Client: My target is a DUF3006 domain-containing protein from Halobacteria: MSDGTYTATVDRIEEGIAVCLLESEGEVIDERRLDAGELPDDCGEGTVLEIELRNDEVVALTPDRGESERRRERAQSRFDRLSRRPDEER

My starting design is a nanobody: EVQLVESGGGVVQPGGSLRLSCVASRITVSSNLMAWYRQTPGNQRDWLATIFKNGRISYADSVKGRFTVSRDNAKNTVYLQMNSLRPEDTALYYCRDLTYDYWGQGTLVTVSS

Modelled complex:
């Protein structure tokens, strides 16, 4: 991977390891495994991070709490729309 | 509400040493990811080093072997020990709390004959 900053999502946390999926242009392009203890307490599965890579190694991570919240809100709105009955009378 | 205050910058001759300090408030430095960056005139901020919660430290290649990061939990302070300074190390040096994405205001280091 080229050096730089990447958007990543915490895909899962298993046995103290956070598996983070690196994204580019809406596509998952790689993954990195991090010590879950290094995440902020509010960064569980489904949250968004900015990860900096140097020489293929994670050297920094910063929560993107705004993007995490935006993604959560979109998922809730979609669920609400799909839960409505098509034949609900006014 | 998180505050980071850098100090220890100054003018030093090539080959000299300086120790920068970053005193934090409203956070505990050992509980957060902390990092040092620098910015030269006309350029972006460059990452220098990160100290992780578990004490692991990563360094940029340009400073590895010359700079050392440490922390003093009793003083809630992160340090950057800079040795073998070169004119190209002249920059504004920043402390950053990566956990809350907060920057200090910086301290100036000038390496000049």
């Amino acid at each position: 991977m080229s050096d730089g900053t990447y958007t990543a999502t915490v895909d899962r946390i298993e046995e103290g390891i956070a598996v983070c999926l690196l994204e580019s242009e809406g596509e998952v392009i790689d993954e990195r495994r991090l010590d879950a203890g290094e995440l902020p307490d509010d960064c569980g599965e489904g949250t968004v991070l900015e990860i900096e890579l140097r020489n293929d190694e994670v050297v920094a991570l910063t929560p993107d709490r705004g993007e995490s919240e935006r993604r959560r809100e979109r998922a809730q709105s979609r669920f609400d729309r799909l839960s409505r009955r098509p034949d609900e009378e006014r | 509400e998180v505050q980071l205050v850098e100090s220890g910058g100054g003018v030093v001759q090539p080959g000299g040493s300086l120790r920068l300090s970053c005193v934090a408030s409203r956070i505990t430095v050992s509980s957060n990811l902390m990092a040092w960056y620098r910015q030269t005139p006309g350029n972006q901020r460059d990452w220098l080093a990160t100290i992780f919660k578990n004490g692991r430290i990563s360094y940029a290649d340009s400073v590895k072997g010359r700079f050392t990061v440490s922390r003093d939990n009793a003083k809630n302070t992160v340090y950057l020990q800079m040795n073998s300074l070169r004119p190209e190390d002249t920059a504004l040096y920043y402390c950053r709390d990566l956990t809350y994405d907060y920057w200090g205001q910086g301290t100036l280091v000038t390496v000049s004959s």

How does it sit?

Consultant: Numbering each chain sequentially, without an antibody scheme, the binder's CDR2 meets the target's Gly37 to Leu39 and Val59, while CDR3 reaches Pro40, Ala60, Thr62 and Arg65. Binder Leu33 in CDR1 touches target Glu38 and Leu61, and framework Trp47 rests against target Arg54 and Val59. Every structure and binding change here comes from prediction rather than measurement. Each mutant is compared with the template, the best design so far.

Client: Is p.Asn54Lys, in CDR2, harmful or helpful to the complex?

Consultant: Helpful, by prediction, so it enters the template. Asparagine hydrogen-bonds to target Glu38 through both side chain and backbone. Lysine keeps the backbone bond and reaches target Asp35 to form a salt bridge. A long, positive side chain probably suits this acidic patch.

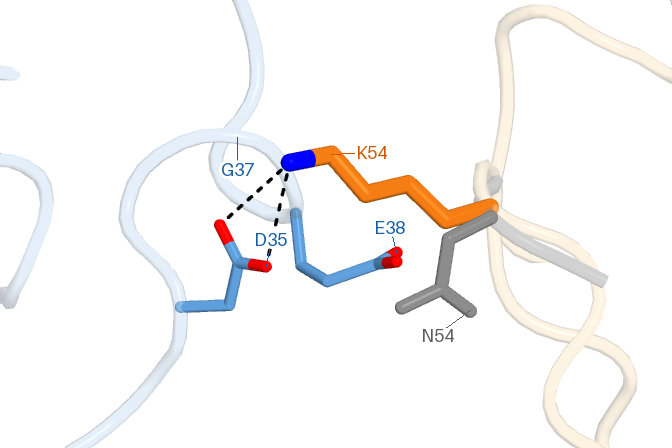
The p.Asn54Lys change near target Asp35, Gly37 and Glu38, with the old side chain gray, the new one orange and target residues blue. Here and below, any dashes link polar atoms that lie close in one sampled model; the text follows the consensus of the predictions, so the two can differ.

Client: How would you classify binding with p.Asp101Tyr, in CDR3?

Consultant: Greatly decreased, in the prediction. Aspartate lies against target Thr62, whereas the tyrosine mutant cannot be placed reliably on the target. Either the added bulk or the lost charge could be responsible.

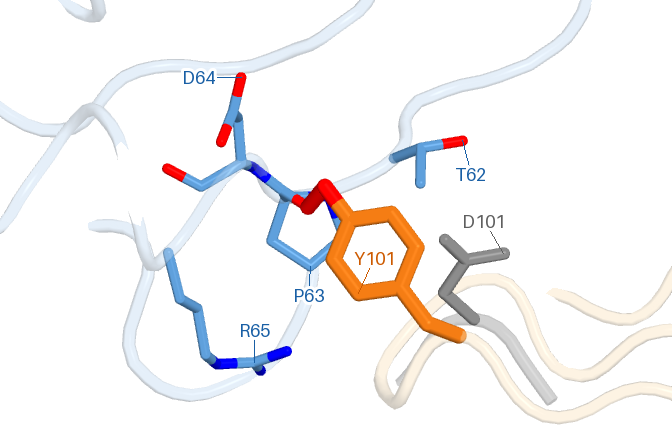
The p.Asp101Tyr change beside target Thr62 to Arg65.

Client: Is the p.Thr99Ala mutant, also in CDR3, a poorer binder than the template?

Consultant: No, it is predicted to bind better, and it becomes the template. Both residues touch target Pro40 and hydrogen-bond through their backbone to target Arg65. The contacts don't explain the gain, though a smaller side chain may fit more easily.

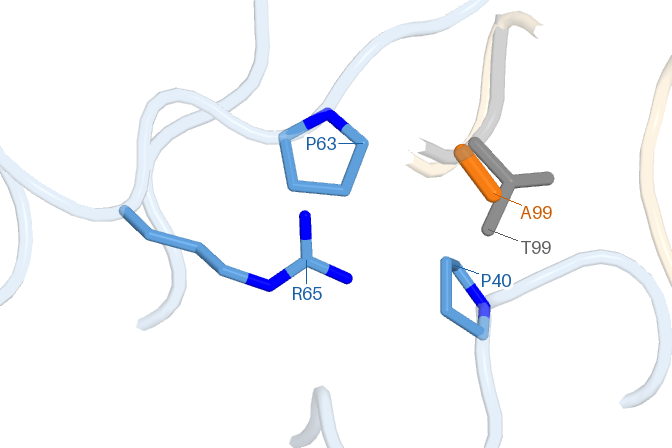
The p.Thr99Ala change near target Pro40, Pro63 and Arg65.

Client: Do p.Thr50Ala, p.Arg56Tyr and p.Asp101Ser together help or harm?

Consultant: They are predicted to do great harm. In the template, binder Thr50 hydrogen-bonds to the backbone of target Val59, Arg56 pairs with target Glu57, and Asp101 touches target Thr62. The mutant gives up a hydroxyl and both charges and has no dependable binding position. No single change can be blamed.

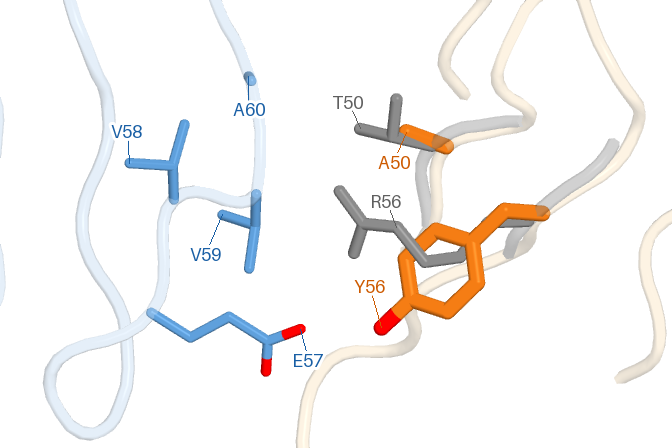
The p.Thr50Ala and p.Arg56Tyr changes, laid onto the template's pose, near target Glu57 to Ala60.

Client: Does p.Leu98Met, in CDR3, increase binding, decrease it or leave it unchanged?

Consultant: Predicted binding decreases. Leucine touches target Ala60 while its backbone hydrogen-bonds to target Thr62. Methionine touches Ala60 and Leu61 but loses that bond. Its more flexible side chain may seat the loop less well.

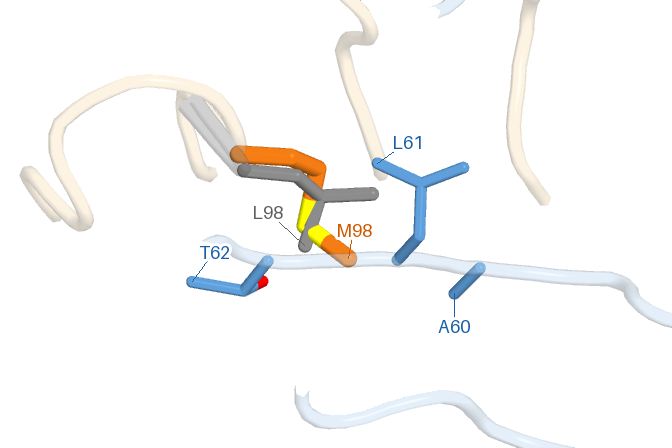
The p.Leu98Met change beside target Ala60, Leu61 and Thr62.

Client: Is the p.Phe52Asp mutant, in CDR2, a poorer binder?

Consultant: Yes, far poorer by prediction. The phenylalanine ring lies against target Glu38 and Val59, and with aspartate no convincing complex emerges. Removing nonpolar surface and putting a negative charge near Glu38 are both plausible causes.

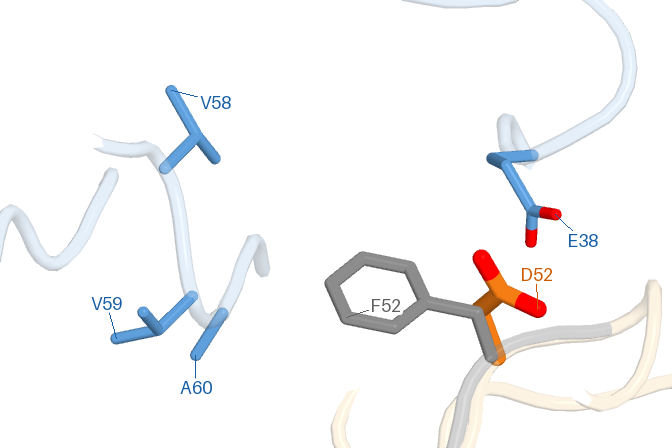
The p.Phe52Asp change, laid onto the template's pose, near target Glu38 and Val58 to Ala60.

Client: Is p.Ala99Val harmful or helpful?

Consultant: Very harmful, in the prediction. Valine keeps alanine's contacts with target Pro40 and Arg65, but the surroundings shift. Binder Leu33 trades target Glu38 for Pro40, and binder Lys53 loses Glu38 and its bond to the Gly37 backbone, although Lys54 now touches Gly37. Threonine and valine both branch close to the backbone and both trail alanine, which suggests limited room.

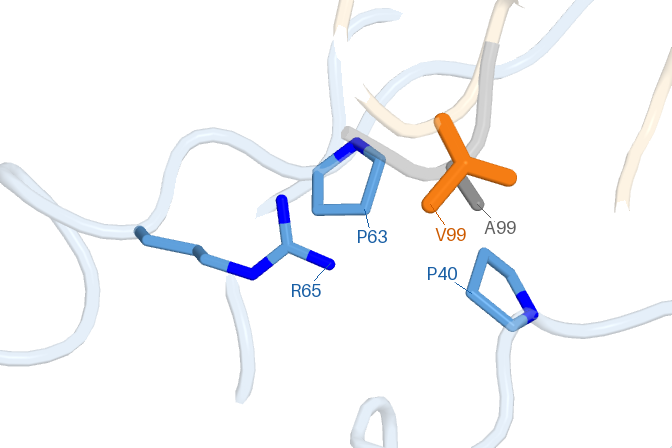
The p.Ala99Val change near target Pro40, Pro63 and Arg65.

Client: How would you classify binding with p.Asp101Ala?

Consultant: Sharply decreased, as modelled. Aspartate touches target Thr62, but with alanine the binder's placement is uncertain. Since a small replacement fares badly too, bulk alone is unlikely to explain this position's sensitivity.

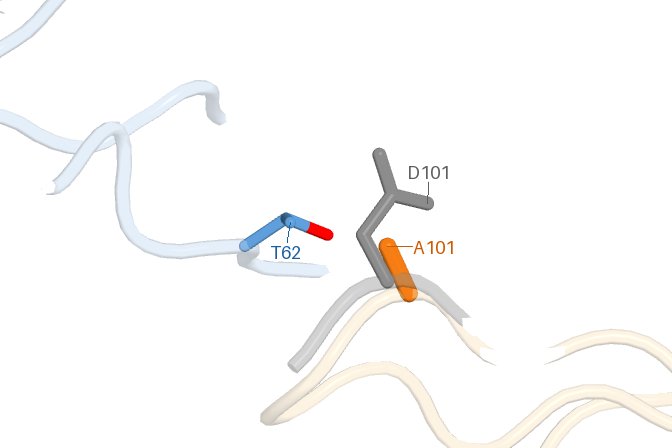
The p.Asp101Ala change beside target Thr62.

Client: Is the p.Asp101Glu mutant a poorer binder than the template?

Consultant: Yes, it is expected to be poorer. Glutamate still touches target Thr62, and binder Arg56 gains a bond to the target's Val58 backbone. However, binder Leu98 loses its bond to Thr62, and Leu33 leaves target Glu38. The setback is milder than with alanine or tyrosine, suggesting that negative charge matters and aspartate's length fits best.

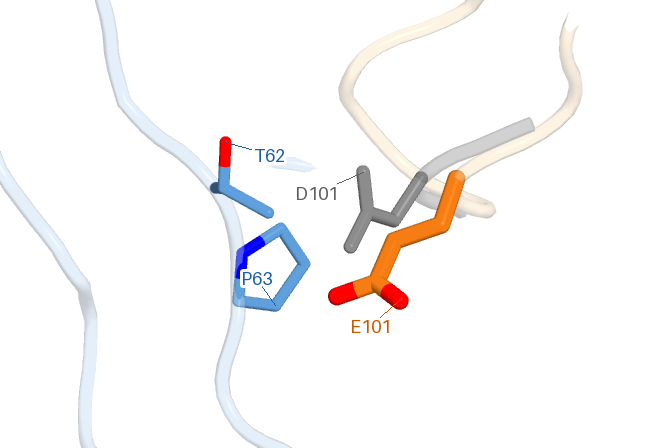
The p.Asp101Glu change beside target Thr62 and Pro63.

Client: Does the reversion p.Lys54Asn help or harm?

Consultant: It harms the predicted complex. Asparagine regains its side-chain hydrogen bond to target Glu38 but gives up the salt bridge with Asp35. Lysine thus remains preferable with Ala99 present, and it stays.

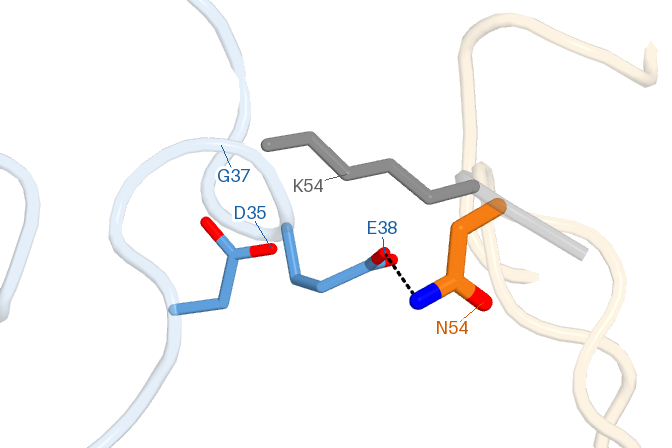
The p.Lys54Asn change near target Asp35, Gly37 and Glu38.

Client: How would you classify binding with p.Phe52Ile, p.Lys54Arg and p.Tyr100Lys combined?

Consultant: Greatly decreased, by prediction. In the template, binder Phe52 touches target Glu38 and Val59, Lys54 pairs with target Asp35, and Tyr100 lies against target Arg65. The mutant has no trustworthy pose. Losing aromatic rings or bringing lysine near Arg65 could hurt, but the effects cannot be separated.

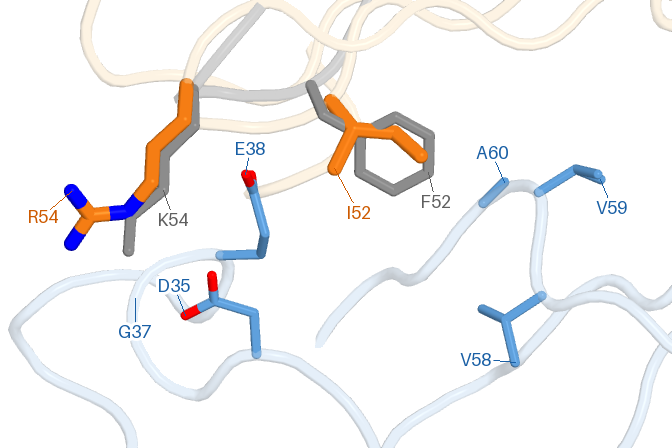
The p.Phe52Ile and p.Lys54Arg changes, laid onto the template's pose, near target Asp35, Glu38 and Val59.

Client: Is the p.Ser58Gly mutant, in CDR2, a poorer binder?

Consultant: Yes, much poorer in the prediction. Serine touches target Val59, whereas glycine makes no lasting contact, and binder Leu33 also loses target Glu38. That seems little for so large a drop, so glycine's flexibility may be loosening CDR2.

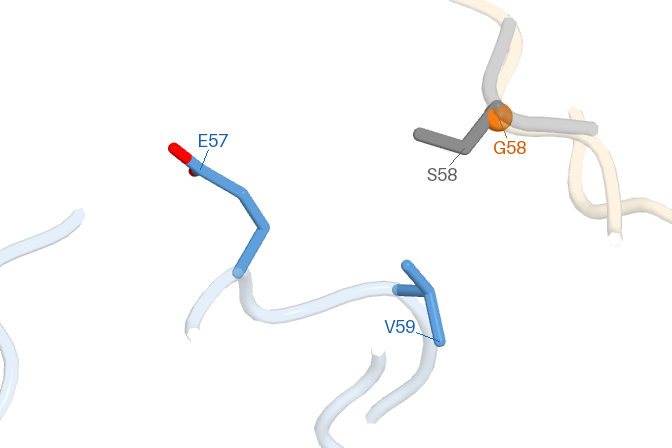
The p.Ser58Gly change near target Glu57 and Val59.

Client: Is p.Leu33Asn, in CDR1, harmful or helpful?

Consultant: Helpful, as modelled, and it joins the template. Leucine rests against target Glu38 and Leu61, while asparagine hydrogen-bonds to the Glu38 backbone. In the binder's framework, Tyr37 gains a hydrogen bond to target Glu52, and Asp46 a salt bridge with target Arg54. Binder Lys54 gains contact with target Gly37, though it and Lys53 lose their backbone bonds to Glu38, and Ser58 leaves target Val59. The benefit may come from this wider resettling as well as the new bond.

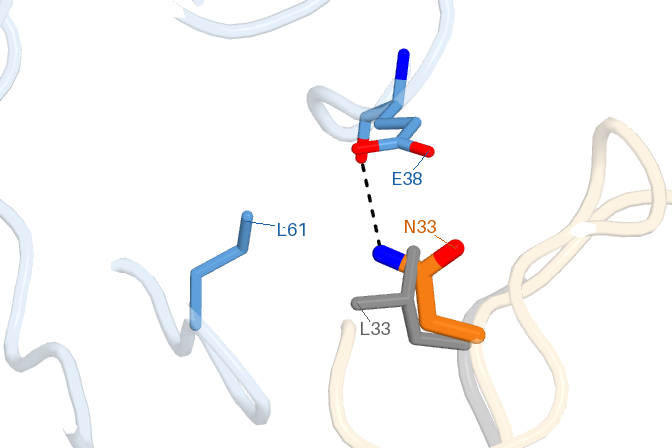
The p.Leu33Asn change beside target Glu38 and Leu61.

Client: Does p.Asn33His increase binding, decrease it or leave it unchanged?

Consultant: Predicted binding decreases steeply. Histidine keeps the bond to the target's Glu38 backbone and adds contact with Glu38 and Leu61. Yet binder Phe52 loses Glu38, and Ala99 loses target Pro40. The ring may displace its neighbours, so the hydrogen bond alone appears insufficient.

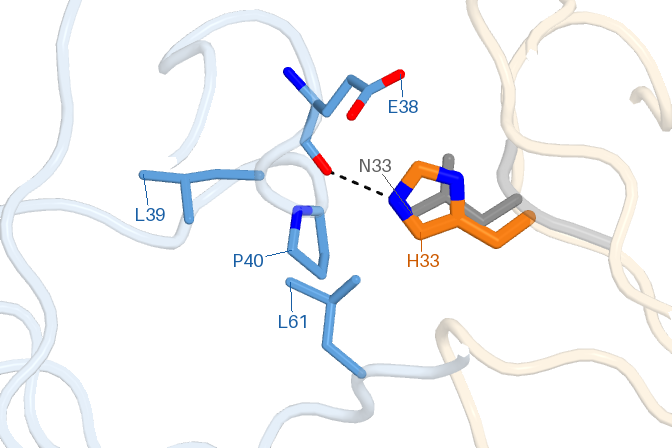
The p.Asn33His change near target Glu38, Leu39, Pro40 and Leu61.

Client: Is the p.Asn32Val mutant, also in CDR1, a poorer binder?

Consultant: No, it is predicted to be about equivalent, so the template stands. Neither residue makes sustained contact with the target. Binder Leu98 swaps its hydrogen bond to target Thr62 for simple contact, Ala99 leaves target Pro40, and Asp101 leaves Thr62, with little net effect.

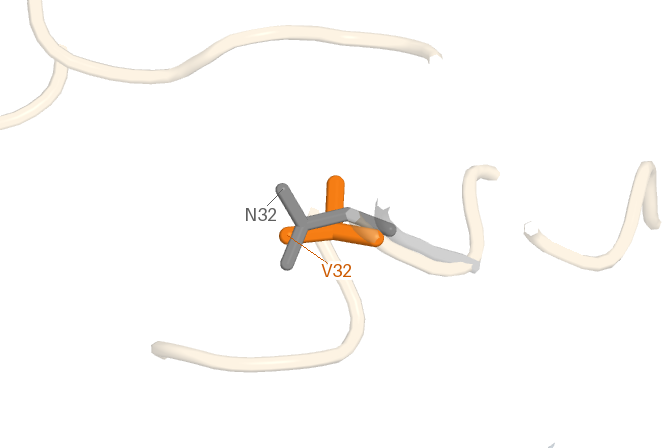
The p.Asn32Val change, with no target residue close enough to be drawn.

Client: Do p.Asn32Val, p.Phe52Trp and p.Ile57Thr together help or harm?

Consultant: They help, by prediction, and all are kept. Binder positions 32 and 57 have no regular target contact before or after. Tryptophan retains phenylalanine's contacts with target Glu38 and Val59 and extends over Val58, Ala60 and Leu61. Binder Lys54 gains contact with Glu38, and Leu98 again trades its Thr62 bond for contact, while binder Arg56 and Ser58 let go of target Glu57. The larger ring covering a nonpolar strand is an attractive explanation, especially as p.Asn32Val alone is neutral, but no mutant isolates it.

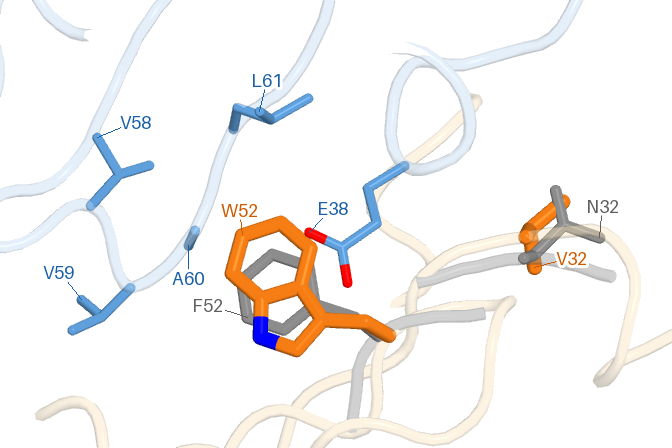
The p.Phe52Trp and p.Asn32Val changes, with target Glu38 and Val58 to Leu61.

Client: Which design is best overall?

Consultant: That last mutant, which has a confidently modelled interface and is predicted to bind far better than the start. It carries p.Asn32Val, p.Leu33Asn, p.Phe52Trp, p.Asn54Lys, p.Ile57Thr and p.Thr99Ala.

Its sequence is: EVQLVESGGGVVQPGGSLRLSCVASRITVSSVNMAWYRQTPGNQRDWLATIWKKGRTSYADSVKGRFTVSRDNAKNTVYLQMNSLRPEDTALYYCRDLAYDYWGQGTLVTVSS

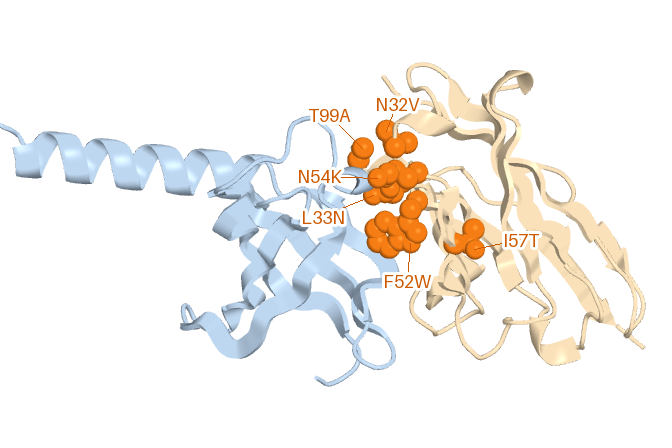
The whole final complex, with the target pale blue, the binder pale orange and side chains that differ from the start as orange spheres.

Client: What does this target want from a binder?

Consultant: The predictions favor positive side chains facing its acidic patch. In the final design, binder Lys54 pairs with target Asp35, Lys53 with Asp41 and Arg56 with Glu38, although only Lys54's benefit is shown separately. They also favor nonpolar cover for the target's Val58 to Leu61 strand, supplied by an aromatic residue at binder position 52, Trp47 and Leu98, with Thr50 bonding to the strand's backbone.

Compact residues are preferred nearby: asparagine at binder position 33, bonding to the target's Glu38 backbone, and alanine at 99, which meets target Arg65 alongside Tyr100. Binder Ser58 and Asp101 look worth keeping even without direct contacts in the final design, perhaps because they support the loops.

On the binder, the predictions argue against aspartate at 52, histidine at 33, glycine at 58, methionine at 98, branched side chains at 99, and replacing Asp101, especially with an uncharged residue.